Our target was a nucleotidyltransferase domain-containing protein from Anaerovibrio slackiae, with this sequence: MPDYRSIMDKYIYKLQEIYGSKMKAVILYGSYARGDYTAESDIDIMLLVDMPDKEISKLFAKTSDMTYDFNFDNHIDISLIVKDINQFYKWVMVHPFYQNVQKEGVVLYGAA

We started from this nanobody, numbered straight along the chain rather than by an antibody scheme: EVQLVESGGGLVQAGGSLRLSCVASGIIISLTNMAWYRQPPGNERDWVATIWQEVNFYADSVKGRFTVSRDNAKNTLYLQMNSLEPEDTATYYCWDLNNNIWGQGTLVTVSS

Backbone model:
């Protein structure tokens, strides 16, 4: 537990370098959030940003390359989804996956 | 049975302030993720603000003007709305994200 939190803080910093002030929240979900993960489990992360999907798409390669290198360097398996926070809250009332993230998710970072 | 009842809406001049209340029964508000949404006349419900655990998130259109909070002793969610603008005119709803329960809404009209 403490070791993965320290690694997550470093990952959050890397995300901040890419997204800057647009980064609104980093949410842990899935088995790590529930506490029932195994050695083979991905670390499921949702990054909520205040930018439209077109702008997120422009940063996809940079985000993916950083995450790949980070996973390799730290021997972990982060699975990242990046979403427009406005679209997340627009669809959360009917989207089962977003509802699950809201219900079980652990906020690792929130912009003040 | 879970119920959410909004109040505090009304007519206010641009630049004014209102405080909306959402009184909950059948749930313990401190243990649930809560949100405010609004529905402008003839439009879809738009996200306004969320309390997720100990973190507050705001739509860009209200950030700096609106504050979401809760009073656990009164089992009540609040939305403090300052510097109101005509485009803030809407029916405001509180939502219990965990139980997917909506209130009936309270109308806010901002006149110029």
């Amino acid at each position: 537990m403490p070791d993965y939190r320290s690694i997550m803080d470093k990952y959050i910093y890397k995300l901040q370098e890419i997204y800057g002030s647009k980064m609104k929240a980093v949410i842990l979900y899935g088995s790590y959030a529930r506490g029932d993960y195994t050695a083979e489990s991905d670390i499921d992360i949702m990054l909520l940003v205040d930018m439209p999907d077109k702008e997120i798409s422009k940063l996809f390669a940079k985000t993916s390359d950083m995450t790949y290198d980070f996973n390799f360097d730290n021997h972990i398996d982060i699975s990242l989804i990046v979403k427009d926070i406005n679209q997340f809250y627009k669809w959360v009332m009917v989207h089962p996956f977003y509802q699950n993230v809201q219900k079980e998710g652990v906020v690792l970072y929130g912009a003040a | 049975e879970v119920q959410l009842v909004e109040s505090g809406g009304g007519l206010v001049q641009a630049g004014g302030s209102l405080r909306l209340s959402c009184v909950a029964s059948g749930i313990i508000i401190s243990l649930t993720n809560m949100a405010w949404y609004r529905q402008p006349p003839g439009n879809e419900r738009d996200w306004v603000a969320t309390i997720w655990q100990e973190v507050n998130f705001y739509a860009d259109s209200v950030k700096g003007r609106f504050t979401v909070s809760r009073d656990n002793a009164k089992n009540t969610l609040y939305l403090q709305m300052n510097s109101l603008e005509p485009e803030d005119t809407a029916t405001y709803y509180c939502w219990d994200l965990n139980n997917n329960i909506w209130g009936q809404g309270t109308l806010v009209t901002v006149s110029s």

Every structure and every effect on binding described here came from computation, and none was measured in an experiment.

The first variant carried V55L, in the binder's CDR2. Were the binder to take on this change, the predicted result would be much the same binding. Valine had rested against the target's V107, and the longer leucine kept that contact while reaching G110. Elsewhere, the binder's W47 came away from target I85. The starting design remained our reference, the best design so far and the one each new variant was built on and compared with.

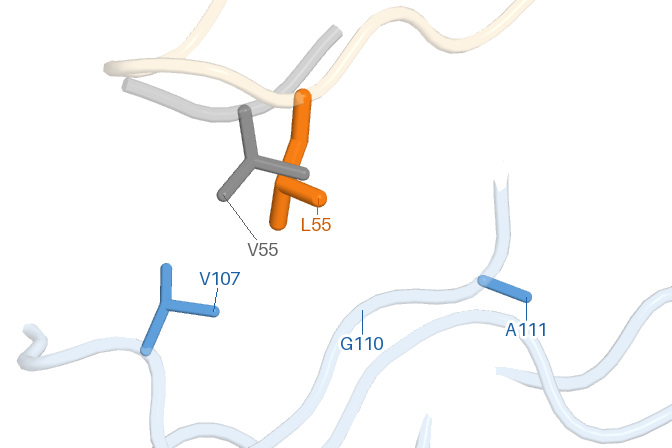
V55L is shown with the old side chain in gray, the new one in orange, and target residues V107, G110 and A111 in blue. The close-ups each come from a single predicted structure, whose polar contacts are dashed; the discussion ignores those that don't recur across predictions.

At the same position came V55I, which by the model's reckoning was about as good a binder as the reference. Isoleucine, like leucine, touched both V107 and G110 of the target. This spot seemed to accept several aliphatic shapes without rewarding the extra carbon, and valine stayed.

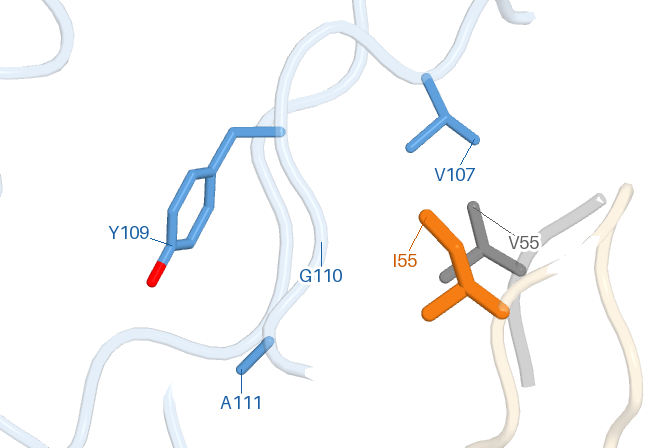
V55I is shown beside target V107, Y109, G110 and A111.

Over in CDR1, the change was N33L. Per the model, it probably lowered affinity. Asparagine had made a hydrogen bond to the backbone of target Q102, whereas leucine, similar in size but without the amide, could only lean on that residue. The binder's L97 picked up target V92 and K103, and its W52 lost G105. The missing hydrogen bond was the likeliest cost, and the change was dropped.

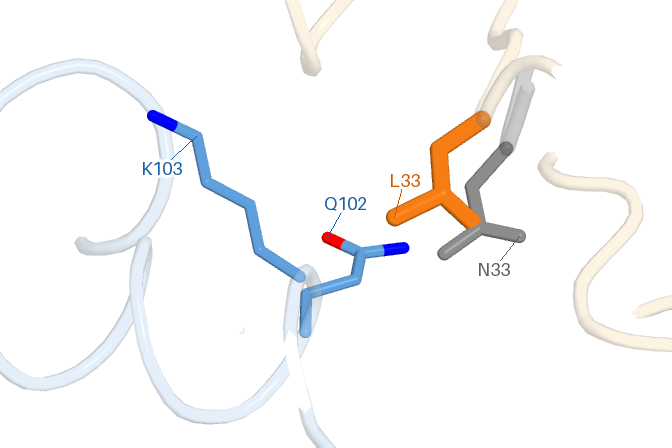
N33L appears with target Q102 and K103.

The next variant combined N33L with N56D in CDR2 and with L97S and N100P in CDR3. After these changes, the binder was predicted to bind far more loosely, and it could not be placed reliably on the target. In the reference, N33 and L97 had both engaged target Q102, while N56 only grazed target A111 and N100 only grazed M93. Disturbing both sides of the Q102 contact may have hurt, but the blame could not be divided among the changes.

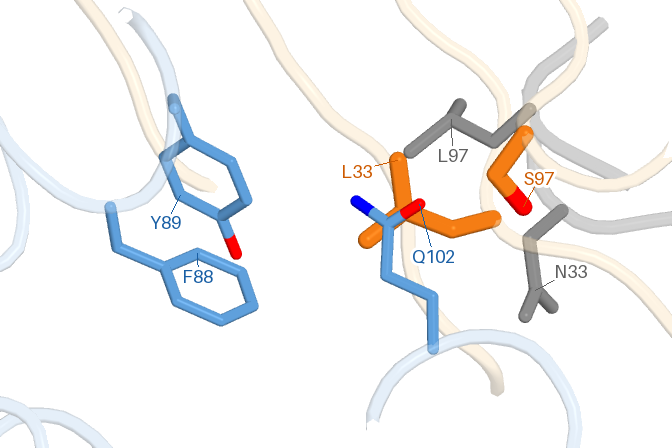
N33L and L97S are drawn with target F88, Y89 and Q102.

For L97M alone, the predicted outcome was essentially no change in affinity. Leucine had lain against target Q102, and the flexible methionine also reached Y89 and V92, while the binder's W52 lost touch with target G105. A wider reach did not in itself bring a gain, so the reference stood.

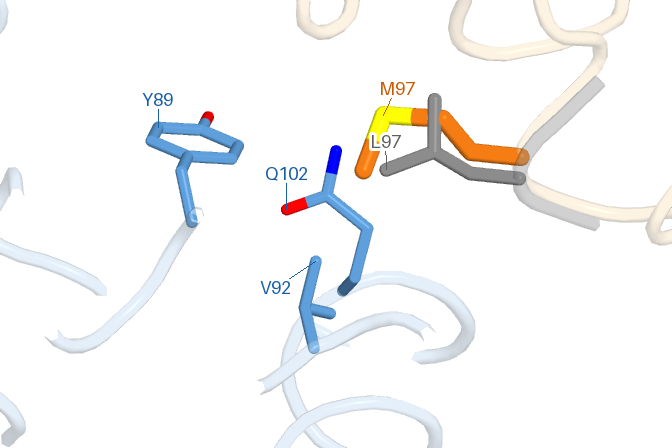
L97M is seen among target Y89, V92 and Q102.

Then L97M came together with three CDR2 changes, T50R, Q53N and F57I. Were the binder to take on all four, the expected result would be a large loss of binding. No dependable bound arrangement emerged. Previously, T50 had touched target Y89, Q53 had hydrogen-bonded to the backbone of target G105, and F57 had covered target A25 and I85. A long, charged arginine in the space of a threonine was one plausible problem, though it was never tested alone.

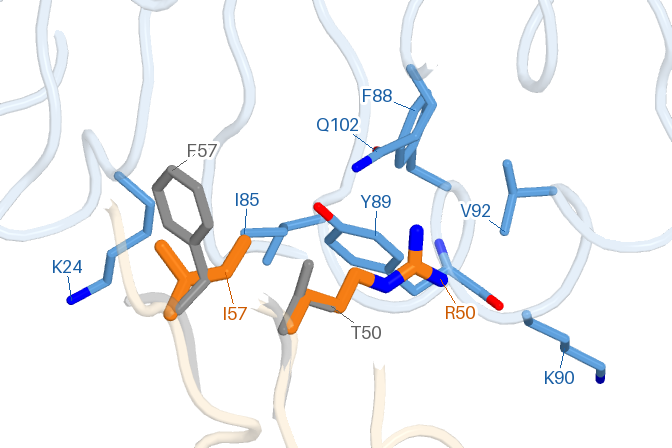
F57I and T50R, with the variant laid onto the earlier design's pose, are shown near target K24, I85, F88 and Y89.

F57S came next, on its own. Per the model, it probably cut affinity sharply, leaving no trustworthy picture of the complex. Phenylalanine had offered a broad nonpolar face to the target's A25, in a strand, and I85, in a helix. A small, polar serine presumably could not cover that patch.

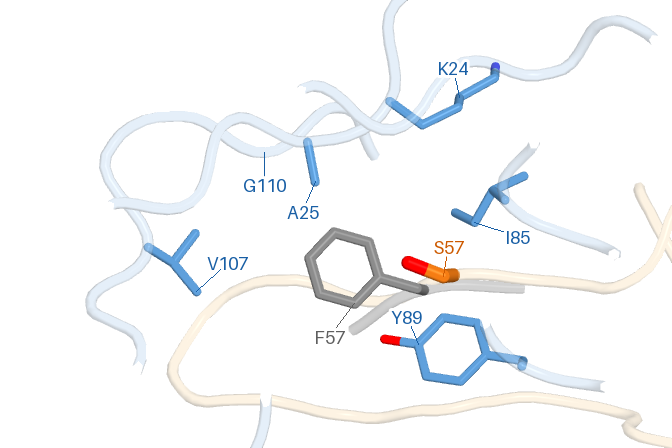
F57S is shown with target K24, A25, I85, Y89 and V107.

The F57Y variant was, by the model's reckoning, on a par with the reference. Tyrosine kept the contacts with target A25 and I85 and added K24. Set beside the serine result, this suggested that a hydroxyl was tolerable here as long as the nonpolar bulk remained. The starting design was still the reference.

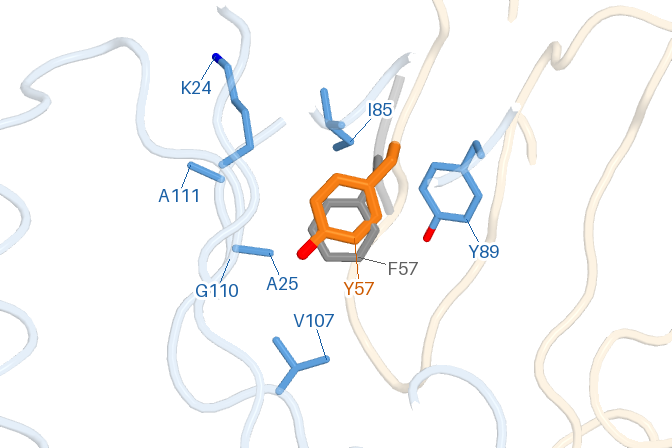
F57Y appears alongside target K24, A25, I85 and Y89.

Also in CDR2 was W52R. After this change, the binder was expected to bind far more loosely, and the model found no convincing way to seat it. Tryptophan had nestled against target I27, V101, Q102, G105 and V107, and had hydrogen-bonded to the Q102 backbone. Arginine can donate hydrogen bonds too, but its charge and flexible chain were probably a poor match for this largely nonpolar site.

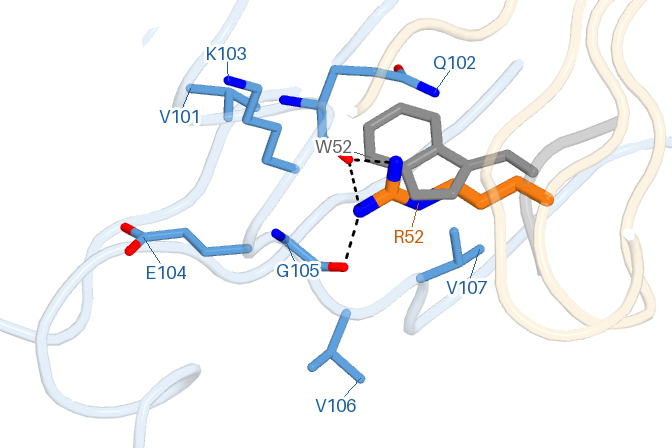
W52R is drawn against the target stretch from V101 to V107.

Back in CDR3, the change was L97F, and the predicted outcome was a loss of affinity. Where leucine had touched target Q102, phenylalanine also met V92, Q99 and K103, so the contacts alone did not explain the loss. Perhaps a rigid ring fitted awkwardly among those mostly polar side chains.

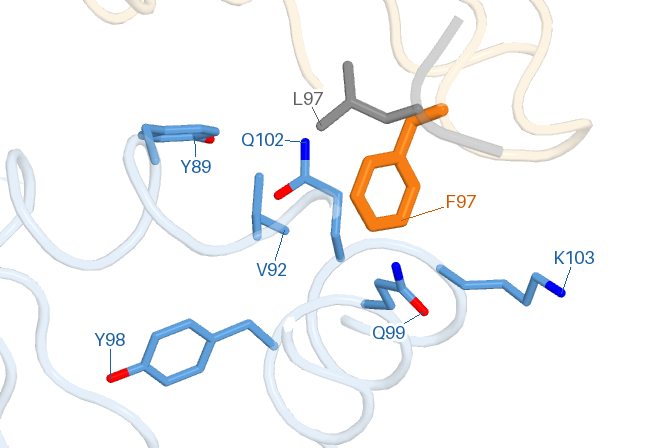
L97F is shown among target V92, Q99, Q102 and K103.

Were the binder to take on Q53G, in CDR2, the modelled result would be an improvement in binding. Glutamine had hydrogen-bonded to the backbone of target G105. Glycine made no lasting contact of its own, but its neighbor W52 now formed a hydrogen bond to the backbone of that same residue. One reading was that glycine gave the loop freedom to settle the tryptophan differently. Q53G was carried forward, and this variant became the reference.

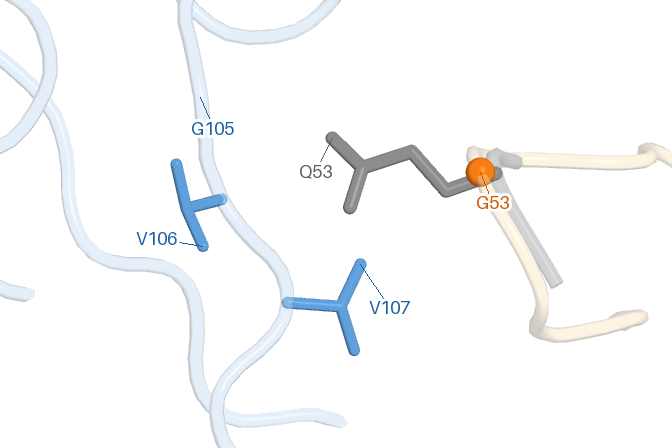
Q53G appears next to target G105, V106 and V107.

On that background, L97M returned. By the model's reckoning, the variant bound about as well as the new reference. Methionine again extended the contact from target Q102 to Y89 and V92. Meanwhile, the binder's V55 gained target G110, and its F57 lost target V107. As before, the change was not kept.

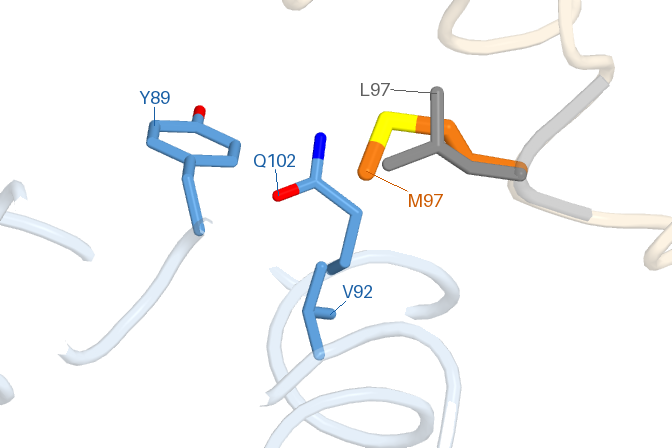
L97M is drawn with target Y89, V92 and Q102.

The following variant joined T50I, V55L and F57L in CDR2 with L97M in CDR3. Per the model, the combination probably boosted affinity. I50 lay against target Y89 as threonine had, now with a wholly nonpolar side chain. L55 added target G110 to V107, L57 sat on target I85 and Y89 where phenylalanine had been on A25 and V107, and M97 added target Y89 to Q102. In the framework, W47 gained packing and a hydrogen bond with target N86. Against that, the binder's W52 lost target F88 and its bond to the G105 backbone, and its K63 lost a bond to the backbone of target A112.

Gathering nonpolar side chains around the Y89 ring may have outweighed those losses. V55L and L97M had each been neutral alone, but no single change could be given the credit. All four passed into the new reference.

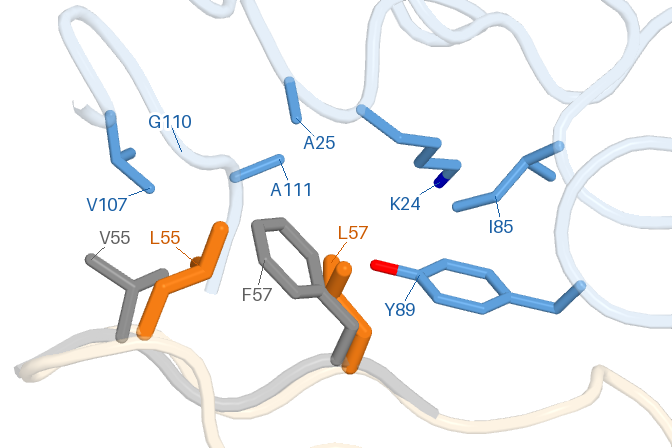
F57L and V55L are shown with target A25, I85, Y89, V107 and G110.

Next came N33T in CDR1, with W52Y, L55Y and L57F in CDR2. After these changes, the binder was predicted to bind more loosely. T33 only brushed target Q102, without asparagine's hydrogen bond. Y52 bonded to the Q102 backbone and touched Q102 and V107, but gave up tryptophan's contacts with I27, Y89, V101 and G105. Y55 added target Y109, F57 exchanged target I85 and Y89 for A25 and G110, and the binder's W47 lost its bond to target N86. Any of these shifts could have contributed, and none of the changes was kept.

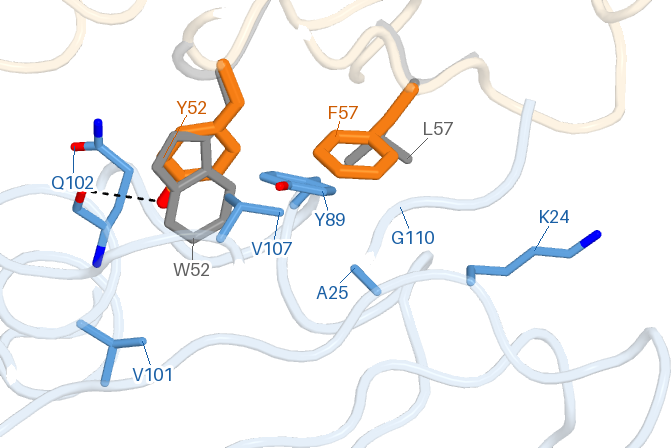
W52Y and L57F appear with target A25, Y89, Q102, V107 and G110.

For W52F by itself, the predicted outcome was a gain of affinity. Phenylalanine held on to target I27, Q102, G105 and V107 while letting go of Y89 and V101, so the contacts offered no obvious reason for the gain. Possibly the smaller, purely hydrocarbon ring sat more comfortably while still covering the heart of the site. W52F joined the reference.

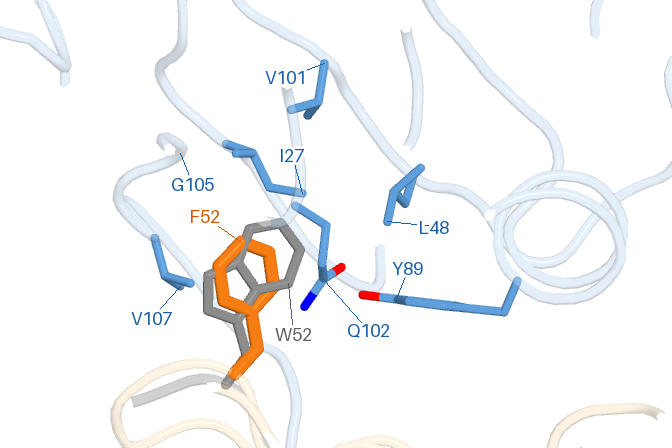
W52F is seen among target I27, Y89, V101, Q102, G105 and V107.

Were the binder then to take on M97H, in CDR3, the computed result would be a large loss of binding. Methionine had spanned target Y89 and Q102. Histidine left Y89, lay against Q99, Q102 and K103, and hydrogen-bonded to the K103 backbone. The binder's N100 also gained a bond to the backbone of target M93, but its W47 no longer packed against target N86, and its L57 came off I85 and Y89. As with phenylalanine here, a ring reached toward Q99 and K103, and this time it may have pulled the binder away from more valuable packing.

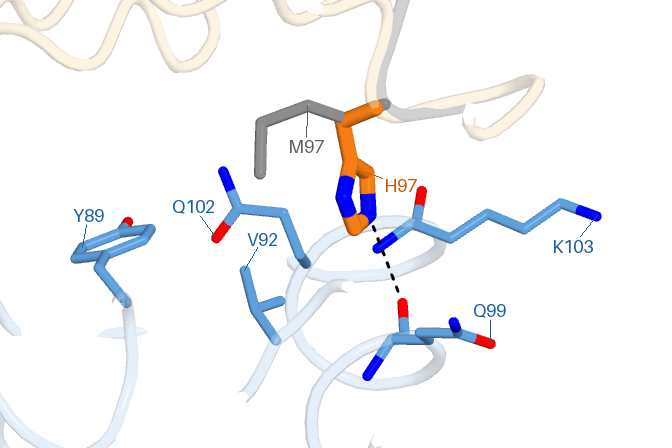
M97H is drawn with target Y89, V92, Q99, Q102 and K103.

In CDR1, the N33M variant was, by the model's reckoning, a far weaker binder than the reference, with no reliable placement on the target. Methionine's side chain could not reproduce asparagine's hydrogen bond to the backbone of target Q102, and its length may have crowded the site. That agreed with the leucine and threonine variants, which had also lacked the bond and fallen behind.

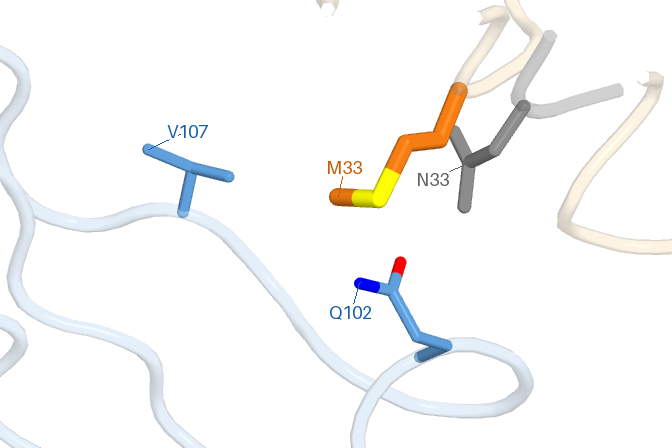
N33M is shown near target Q102 and V107.

In CDR2, I50V probably left affinity about where it was, per the model. Valine met target Y89 just as isoleucine had, which suggested that a compact branched side chain sufficed and the extra carbon mattered little. The reference kept isoleucine.

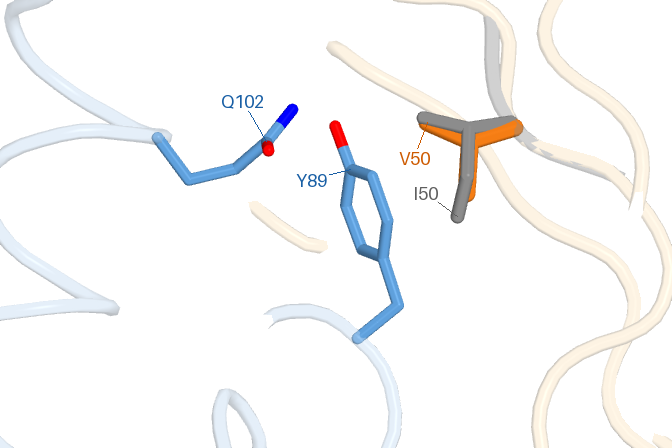
I50V appears beside target Y89 and Q102.

In the same loop came F52V, after which the binder was expected to bind far more loosely. Phenylalanine had covered target I27, Q102, G105 and V107, whereas valine scarcely reached V107. The binder's W47 also lost its packing against target N86, and its L57 lost I85. Being nonpolar was apparently not enough at this position without the reach of a ring.

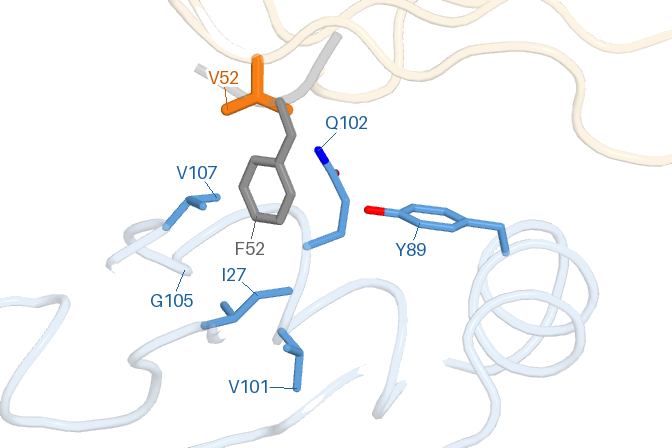
F52V is drawn with target I27, Q102, G105 and V107.

The best design overall was therefore the one carrying T50I, W52F, Q53G, V55L, F57L and L97M. It was predicted to bind far better than the starting nanobody, with a confidently modelled interface, and this was its sequence: EVQLVESGGGLVQAGGSLRLSCVASGIIISLTNMAWYRQPPGNERDWVAIIFGELNLYADSVKGRFTVSRDNAKNTLYLQMNSLEPEDTATYYCWDMNNNIWGQGTLVTVSS

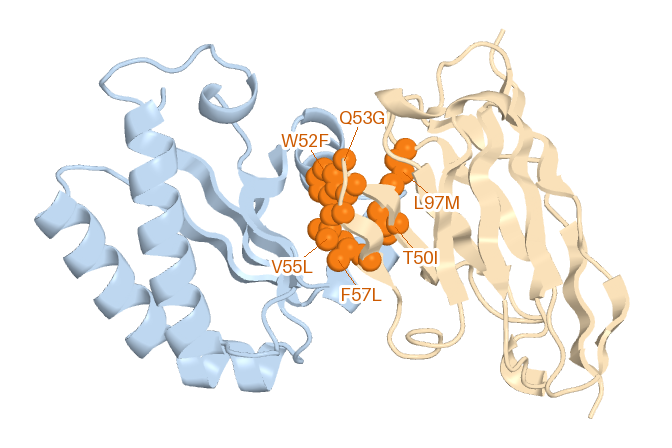
The whole final complex is shown with the target in pale blue, the binder in pale orange, and the side chains that differ from the start as orange spheres.

So what did this target want from a binder? The predictions favored an aromatic ring at binder position 52, with phenylalanine the best of those tried, set against target I27, Q102, G105 and V107. They favored glycine next door at 53, and asparagine at 33 to hydrogen-bond with the target's Q102 backbone. Around target I85 and Y89, they favored a group of nonpolar side chains: isoleucine or valine at 50, leucine at 57 and methionine at 97. Position 55, over target V107, accepted valine, leucine or isoleucine. The binder's Y37, W47, W95 and W102 also engaged the target between I85 and M93, though they were never varied.

The predictions went against arginine or a short side chain at 52, a small polar residue at 57, rings at 97, and every replacement tried at 33. Extra contacts and new hydrogen bonds did not reliably help, and the favored design was one that kept its bond to the Q102 backbone while covering the target's nonpolar surface around V107 and Y89.